# Fitting a nanobody to the surface of a cupin protein

A phenylalanine on a strand is the most distinctive residue of this site on the target, a cupin domain-containing protein. A proline follows it, and a helical stretch and polar, charged loops lie nearby. All structures and binding outcomes described here are computed, and none comes from an experiment.

Target sequence: MKIKYSFNEAFPFGWSGIKGWAYNSKGDFSGASAAVFEVDGAHGKVQTSLSDRIYYVIEGRGEFFVGKEVVPVRSTDVVIIPRDTEYDYKGEIKLFLVHTPAYDDEYEIRF

Starting nanobody (VHH): QVQLQESGGGLVQPGGSLRLSCAASGTTVSSKSMGWYRQAPGKERELVASIFSSGSINYAESVEGRFTISRDNVKNTLYLQMNSLKPEDTAMYYCRDYSDGSWGQGTQVTVSS

Here is the predicted structure of the unmutated complex.
């Protein structure tokens, strides 16, 4: 089993104000997947029926919108978003994200 | 049961061009996150170009301006147009369905004078 995932092989993606790098796919390891985001803007509201999400704020600050709650965040904070929960975020933030189980786009709902 | 078949590699002189193709079955190229990777002997595999399911495109710095990723949704095929090829582009090139994690068998590109 592959243990180390380097930035050079991470899968880059993004949209306006968002840059992301996905380290592993569900085919690599189905138990969890990891990604890093650089944010200057808003994510866009989403929900998944598959994975819980754990965010760690590497640096910066912003707000998460989880269900109806507005949650201010700053460097070193952790935000846990259970599956089946609509959320969004905005700010100038660098984030680490884990999905458990691994991310699967098939289960993603975008609004 | 995603299957990916790369083609279009070969021997080319520096400054030349090649177009790689990745024919896919068991997945839909237009709706999946897809990418081209390469691995040179003795080096780690690296991402060369990606196209996210939303259509967003990214390139490795070493190939920006020279390589172009694209897809043909009718043929269900991912492409990599490689221009201004250099000896350091010599590698085995792999297509990947990142959403599924599947890899192709690879196609060799050799840039040599």
């Amino acid at each position: 089993m592959k243990i180390k995932y380097s930035f050079n092989e991470a899968f880059p993606f993004g949209w306006s104000g968002i840059k992301g790098w996905a380290y592993n796919s569900k085919g690599d390891f189905s138990g969890a997947s990891a990604a890093v985001f650089e944010v200057d803007g808003a994510h866009g509201k989403v929900q998944t029926s598959l994975s819980d999400r754990i965010y760690y704020v590497i640096e910066g600050r912003g707000e998460f919108f989880v269900g109806k709650e507005v949650v201010p965040v700053r460097s070193t904070d952790v935000v846990i978003i259970p599956r089946d929960t609509e959320y969004d975020y905005k700010g100038e933030i660098k984030l680490f994200l884990v999905h458990t189980p691994a991310y699967d786009d098939e289960y993603e709902i975008r609004f | 049961q995603v299957q990916l078949q790369e083609s279009g590699g070969g021997l080319v002189q520096p400054g030349g061009s090649l177009r790689l193709s990745c024919a896919a079955s068991g997945t839909t190229v237009s709706s999946k996150s897809m990418g081209w990777y390469r691995q040179a002997p003795g080096k780690e595999r690296e991402l060369v170009a990606s196209i996210f399911s939303s259509g967003s495109i990214n390139y490795a710095e070493s190939v920006e301006g020279r390589f172009t990723i694209s897809r043909d949704n009718v043929k269900n095929t991912l492409y990599l147009q490689m221009n201004s090829l250099k000896p350091e582009d010599t590698a085995m090139y792999y297509c990947r369905d990142y959403s599924d994690g599947s890899w192709g068998q690879g196609t060799q590109v050799t840039v040599s004078s």

Residues are numbered sequentially along each chain, not by an antibody scheme. At the start, the binder's S33, S50 and Y98, one from each CDR loop, surround that phenylalanine, target F11. Binder R96 and E44 form salt bridges with target D28 and K4, respectively. Each variant is made from, and compared with, the reference, meaning the best design so far. All mutations are in the binder.

## CDR3 and its neighbouring loops

What does S56P/Y98K do to the starting design?

Prediction: It comes out behind in the prediction. Binder S56 in CDR2 hydrogen-bonds to the backbone of target G14, while Y98 in CDR3 lies against target F11 and bonds to the backbone of A22 and N24. Proline lacks serine's hydroxyl and lysine lacks tyrosine's ring, so either could be costly, but the variant cannot be reliably placed on the target.

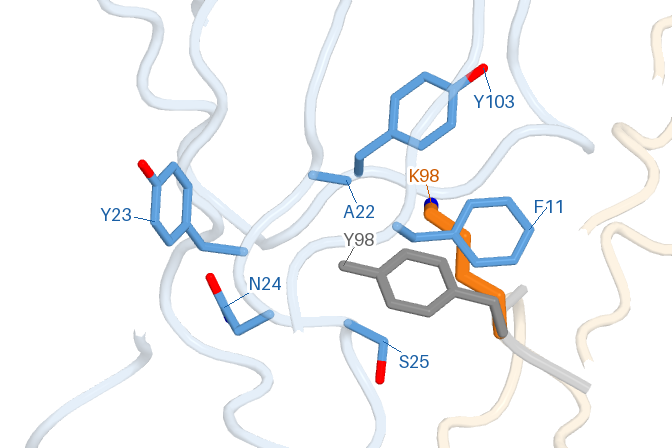
Y98K near target F11, A22, N24 and S25, with the old side chain gray, the new one orange and target residues blue. These views use one predicted model apiece and draw its polar contacts as dashes; a bond that most other predictions lack is treated as absent in the text.

How does the CDR3 pair Y98M/S99M fare?

Prediction: Predicted binding is weaker, and the binding position is uncertain. Binder S99 only grazes target K26, so losing the aromatic ring beside target F11 seems the likelier cause. The starting design remains the reference.

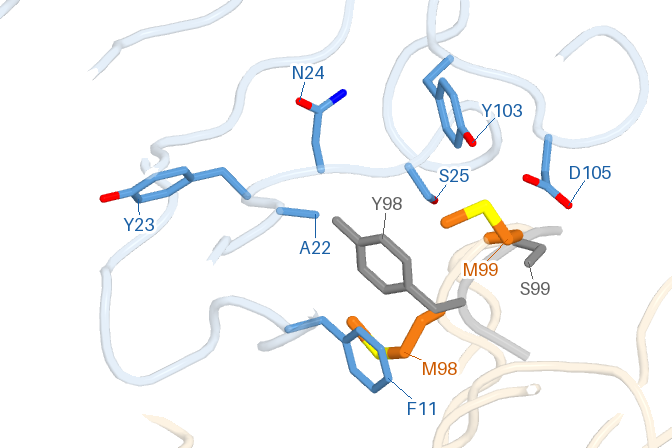
Y98M/S99M with target F11, A22 to S25, Y103 and D105.

What happens with S33N/S99D?

Prediction: The modelled interaction gets stronger, and this variant becomes the reference. In CDR1, N33 rests on target F11 as serine does, while binder D99 brushes target S25, K26 and G27. Binder R45 gains a salt bridge to target E9, and binder S50 loses its contacts with target P12. A negative charge near target K26 may help, but neither mutation is tested alone.

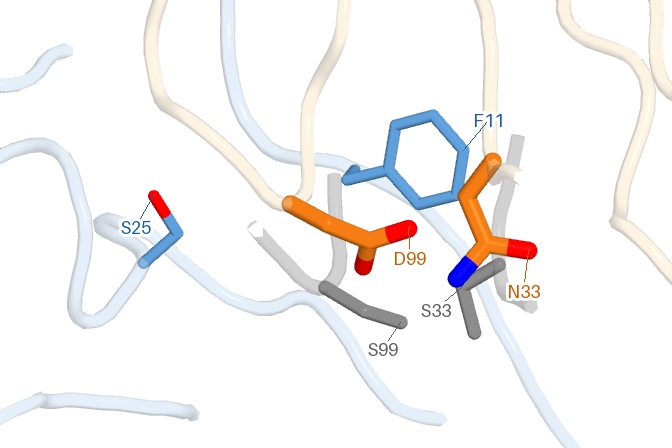
S33N/S99D with target F11 and S25.

What is the effect of R96N/G101L in CDR3?

Prediction: Predicted affinity is much lower, and no dependable complex emerges. Asparagine cannot replace the salt bridge from binder R96 to target D28. Leucine also adds bulk where binder G101 skims target S25, G27 and D28, so lost charge and crowding are both plausible causes.

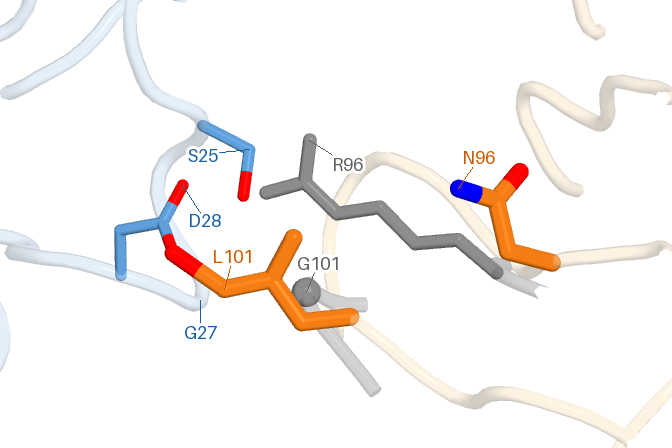
R96N/G101L beside target S25, G27 and D28.

What about changing two aromatic residues with F52T/Y98H?

Prediction: The variant comes out far ahead in the prediction, and both mutations carry forward. In CDR2, F52 covers target F11, P12 and F13, whereas T52 meets only F11. Binder H98 keeps the packing on target F11 and a backbone hydrogen bond to S25, but gives up tyrosine's bonds to A22 and N24. These reduced contacts do not explain the gain or show which mutation supplies it.

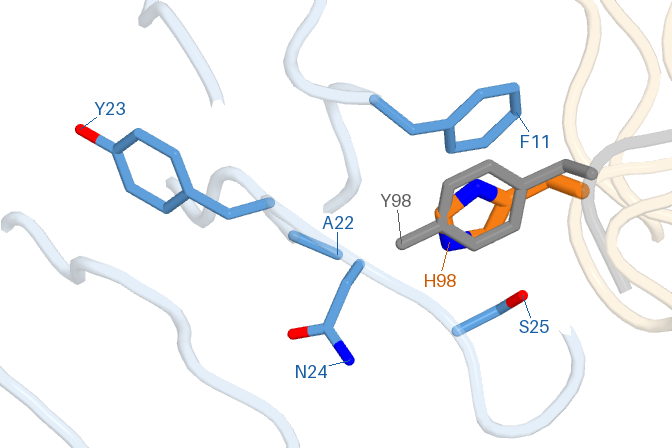
Y98H among target F11, A22, Y23, N24 and S25.

## Around target F11 and D28

How does N33I/R96Q compare?

Prediction: Predicted binding is much weaker, with no trustworthy placement. Isoleucine replaces a polar CDR1 contact with target F11, and glutamine removes the positive charge facing target D28. As with R96N, the missing salt bridge is a reasonable suspect.

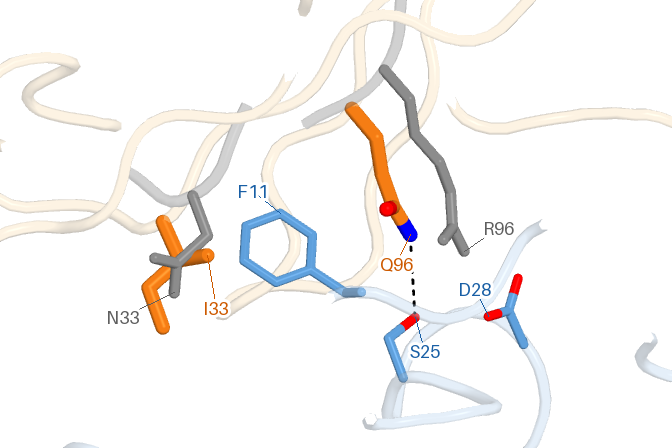
N33I/R96Q with target F11, S25 and D28.

What follows from G35F/N58D?

Prediction: The modelled interaction gets much weaker, and its geometry is unresolved. Binder G35 in CDR1 just reaches target F11, and N58 in CDR2 rests on target P12. A phenyl ring may not fit in glycine's place, though the new charge at binder position 58 could also matter.

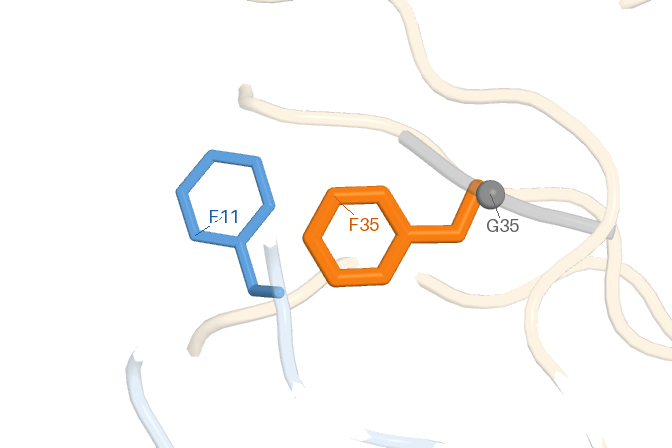
G35F next to target F11.

What does G101A do on its own?

Prediction: Predicted affinity is about the same, so the reference keeps glycine. The added methyl group turns a glancing contact into packing against target G27 and D28. There appears to be room for a small side chain, but little reward.

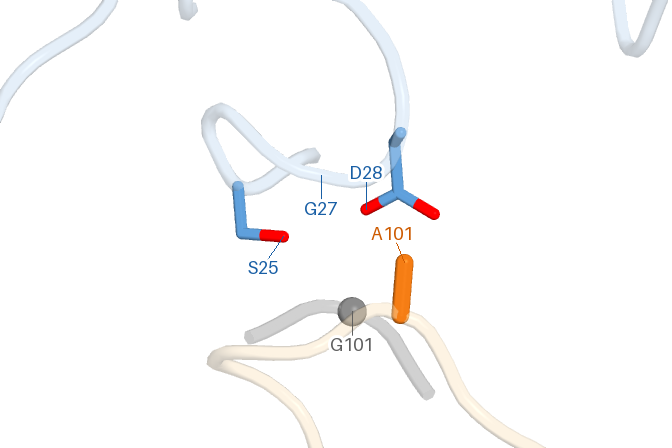
G101A beside target S25, G27 and D28.

## The target strand and the loops facing it

What comes of S56I in CDR2?

Prediction: The variant finishes about level in the prediction and is not kept. In this reference, binder S56 has no lasting target contact, and isoleucine only grazes target G14. The position seems too peripheral for hydrophobic bulk to matter.

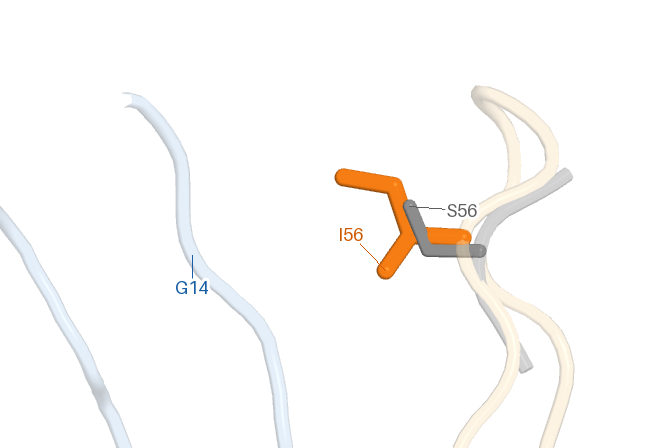
S56I near target G14.

Where does T52M/D99Y land?

Prediction: It comes out behind in the prediction. Binder M52 reaches target F13 as well as F11, and binder Y99 trades aspartate's light contact with target S25 and K26 for packing on Y103. The added contacts do not account for the decline, though losing the negative charge near target K26 might.

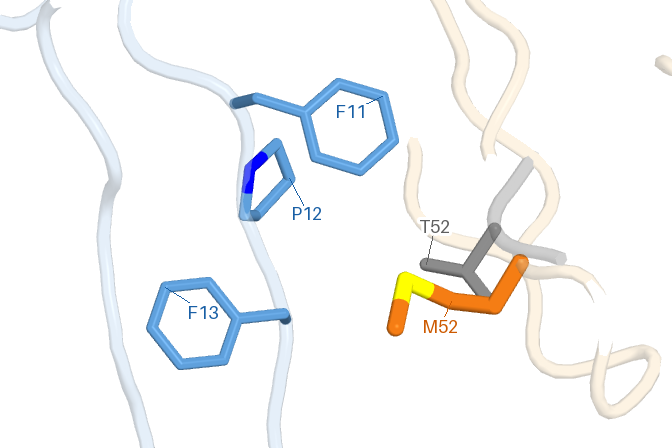
T52M with target F11, P12 and F13.

How does the interface respond to S50I in CDR2?

Prediction: Predicted affinity is much lower. Serine touches target F11, and isoleucine touches both F11 and P12. Although a hydrophobic side chain looks suited to those rings, this single mutation suggests that the spot needs something smaller or more polar.

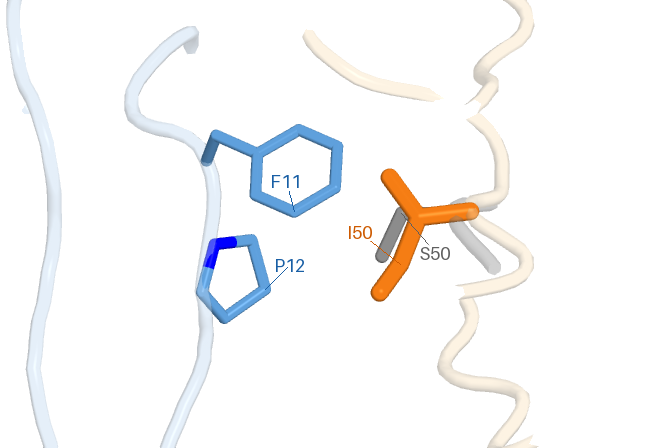
S50I against target F11 and P12.

What is the result of G35S/T52D?

Prediction: Predicted binding is weaker. Binder S35 meets target F11 more fully than glycine does, and binder D52 keeps threonine's contact with it. Holding a carboxylate against a nonpolar ring may be costly, as may filling the space that glycine leaves.

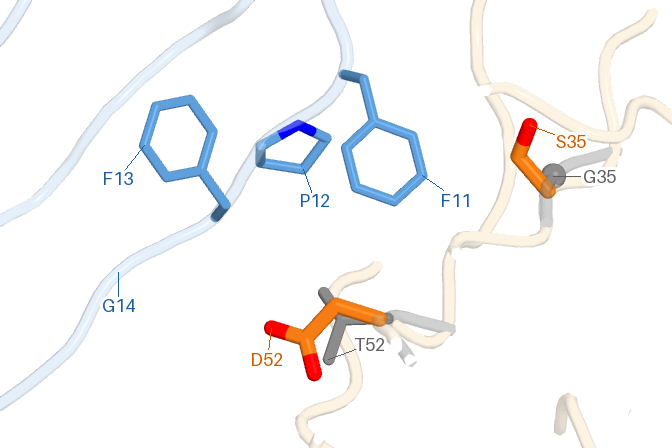
G35S/T52D with target F11, P12, F13 and G14.

What does H98R change in CDR3?

Prediction: The modelled interaction gets weaker. Arginine still lies on target F11, adds packing on S25 and bonds to the backbone of N24, but the backbone hydrogen bond to S25 disappears. A compact ring may suit this position better than a long, charged chain.

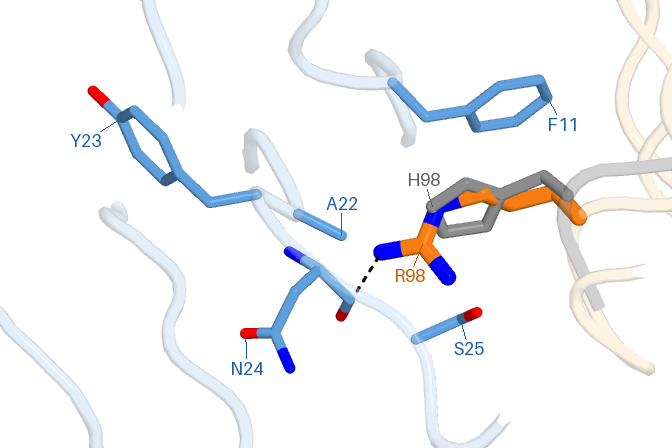
H98R among target F11, A22, Y23, N24 and S25.

And N58R in CDR2?

Prediction: Predicted binding is essentially unchanged, and the reference stands. Both side chains rest on target P12. A salt bridge appears between binder R45 and target E9, without a net benefit.

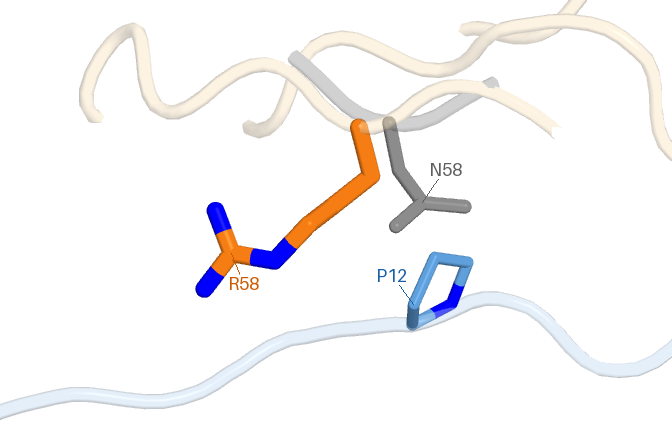
N58R beside target P12.

## CDR1 and its CDR3 partners

How does G35K/R96T turn out?

Prediction: It falls far behind in the prediction, with no reliable bound arrangement. Threonine removes the charge that pairs with target D28, and lysine puts a long side chain near target F11. Either could be responsible.

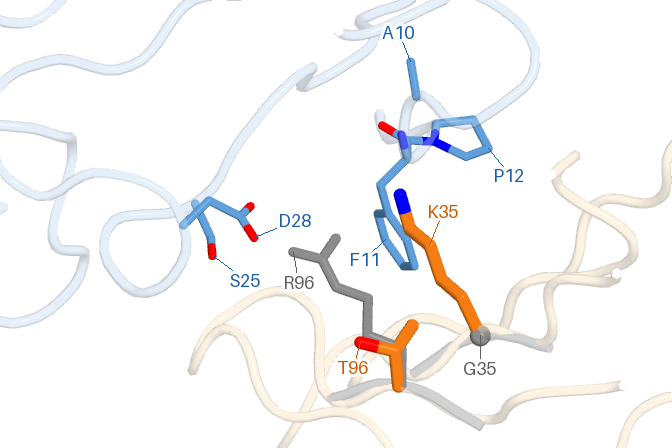
G35K/R96T laid onto the earlier design's pose, with target A10, F11, P12, S25 and D28.

What does N33W/H98V bring?

Prediction: Predicted affinity is lower. Binder W33 extends asparagine's contact with target F11 to F13. Binder V98 preserves histidine's packing on target F11 and backbone bond to S25, while binder L47 leaves target E9. These contacts offer no clear explanation.

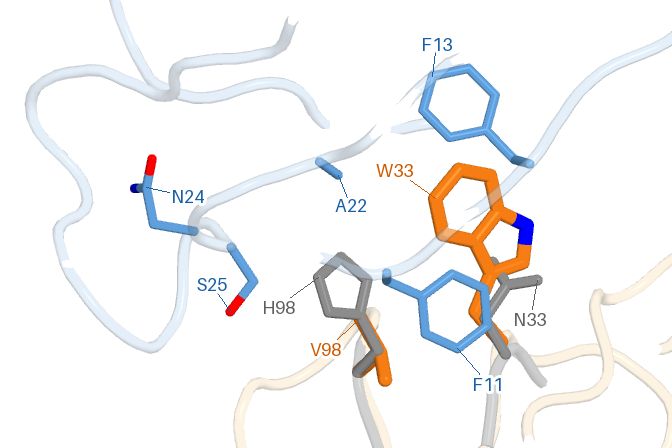
N33W/H98V with target F11, F13, A22, N24 and S25.

What happens with K32S in CDR1?

Prediction: Predicted binding is stronger, and the mutation is kept. Neither lysine nor serine steadily touches the target. Elsewhere, binder R45 gains packing and a salt bridge with target E9 as binder L47 leaves it, and binder H98 settles against target S25. The effect is presumably indirect, perhaps through loop shape or reduced positive charge.

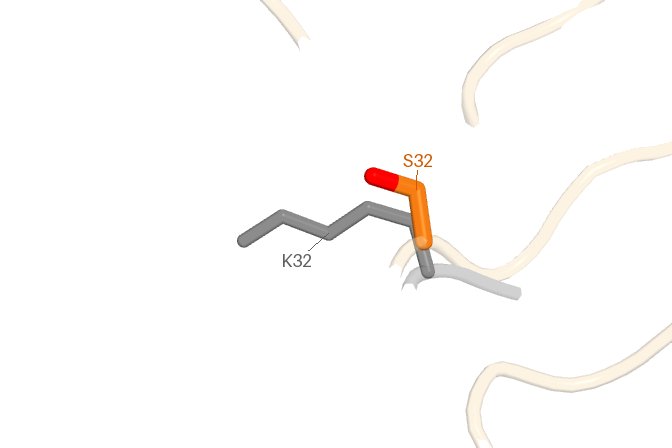
K32S, with no target residue close enough to be drawn.

## The whole interface

The best design carries K32S/S33N/F52T/Y98H/S99D. It comes out far ahead of the start in the prediction, and its interface is modelled with confidence.

Final sequence: QVQLQESGGGLVQPGGSLRLSCAASGTTVSSSNMGWYRQAPGKERELVASITSSGSINYAESVEGRFTISRDNVKNTLYLQMNSLKPEDTAMYYCRDHDDGSWGQGTQVTVSS

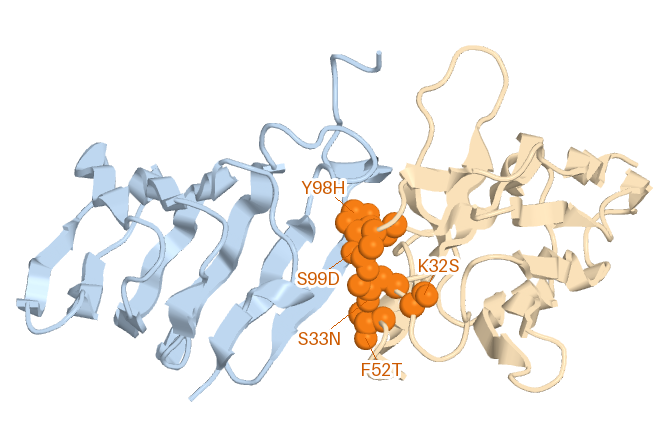
The final complex, with the target pale blue, the binder pale orange and side chains that differ from the start as orange spheres.

The predictions favor modest, uncharged polar side chains around target F11: binder N33, S50, T52 and H98. Single mutations support serine over isoleucine at 50 and histidine over arginine at 98, while N33 and T52 are supported only as members of pairs. Just outside the contact surface, serine is preferred to lysine at binder position 32.

At the target loop from S25 to D28, they favor binder R96 for its salt bridge and probably D99, whose backbone bonds to target S25 and G27 in the final model. The binder's framework also carries part of the interface, though no variant tests it: E44 pairs with target K4, Y37 and R45 meet target E9, and L47 bonds to the backbone of target N8 and rests on P12.

The changes to avoid are removing R96, enlarging G35 and placing hydrophobic bulk at binder position 50, although the first two are seen only alongside other mutations. S56I, N58R and G101A are tolerated without benefit. Extra packing alone is a poor guide to predicted affinity on this surface.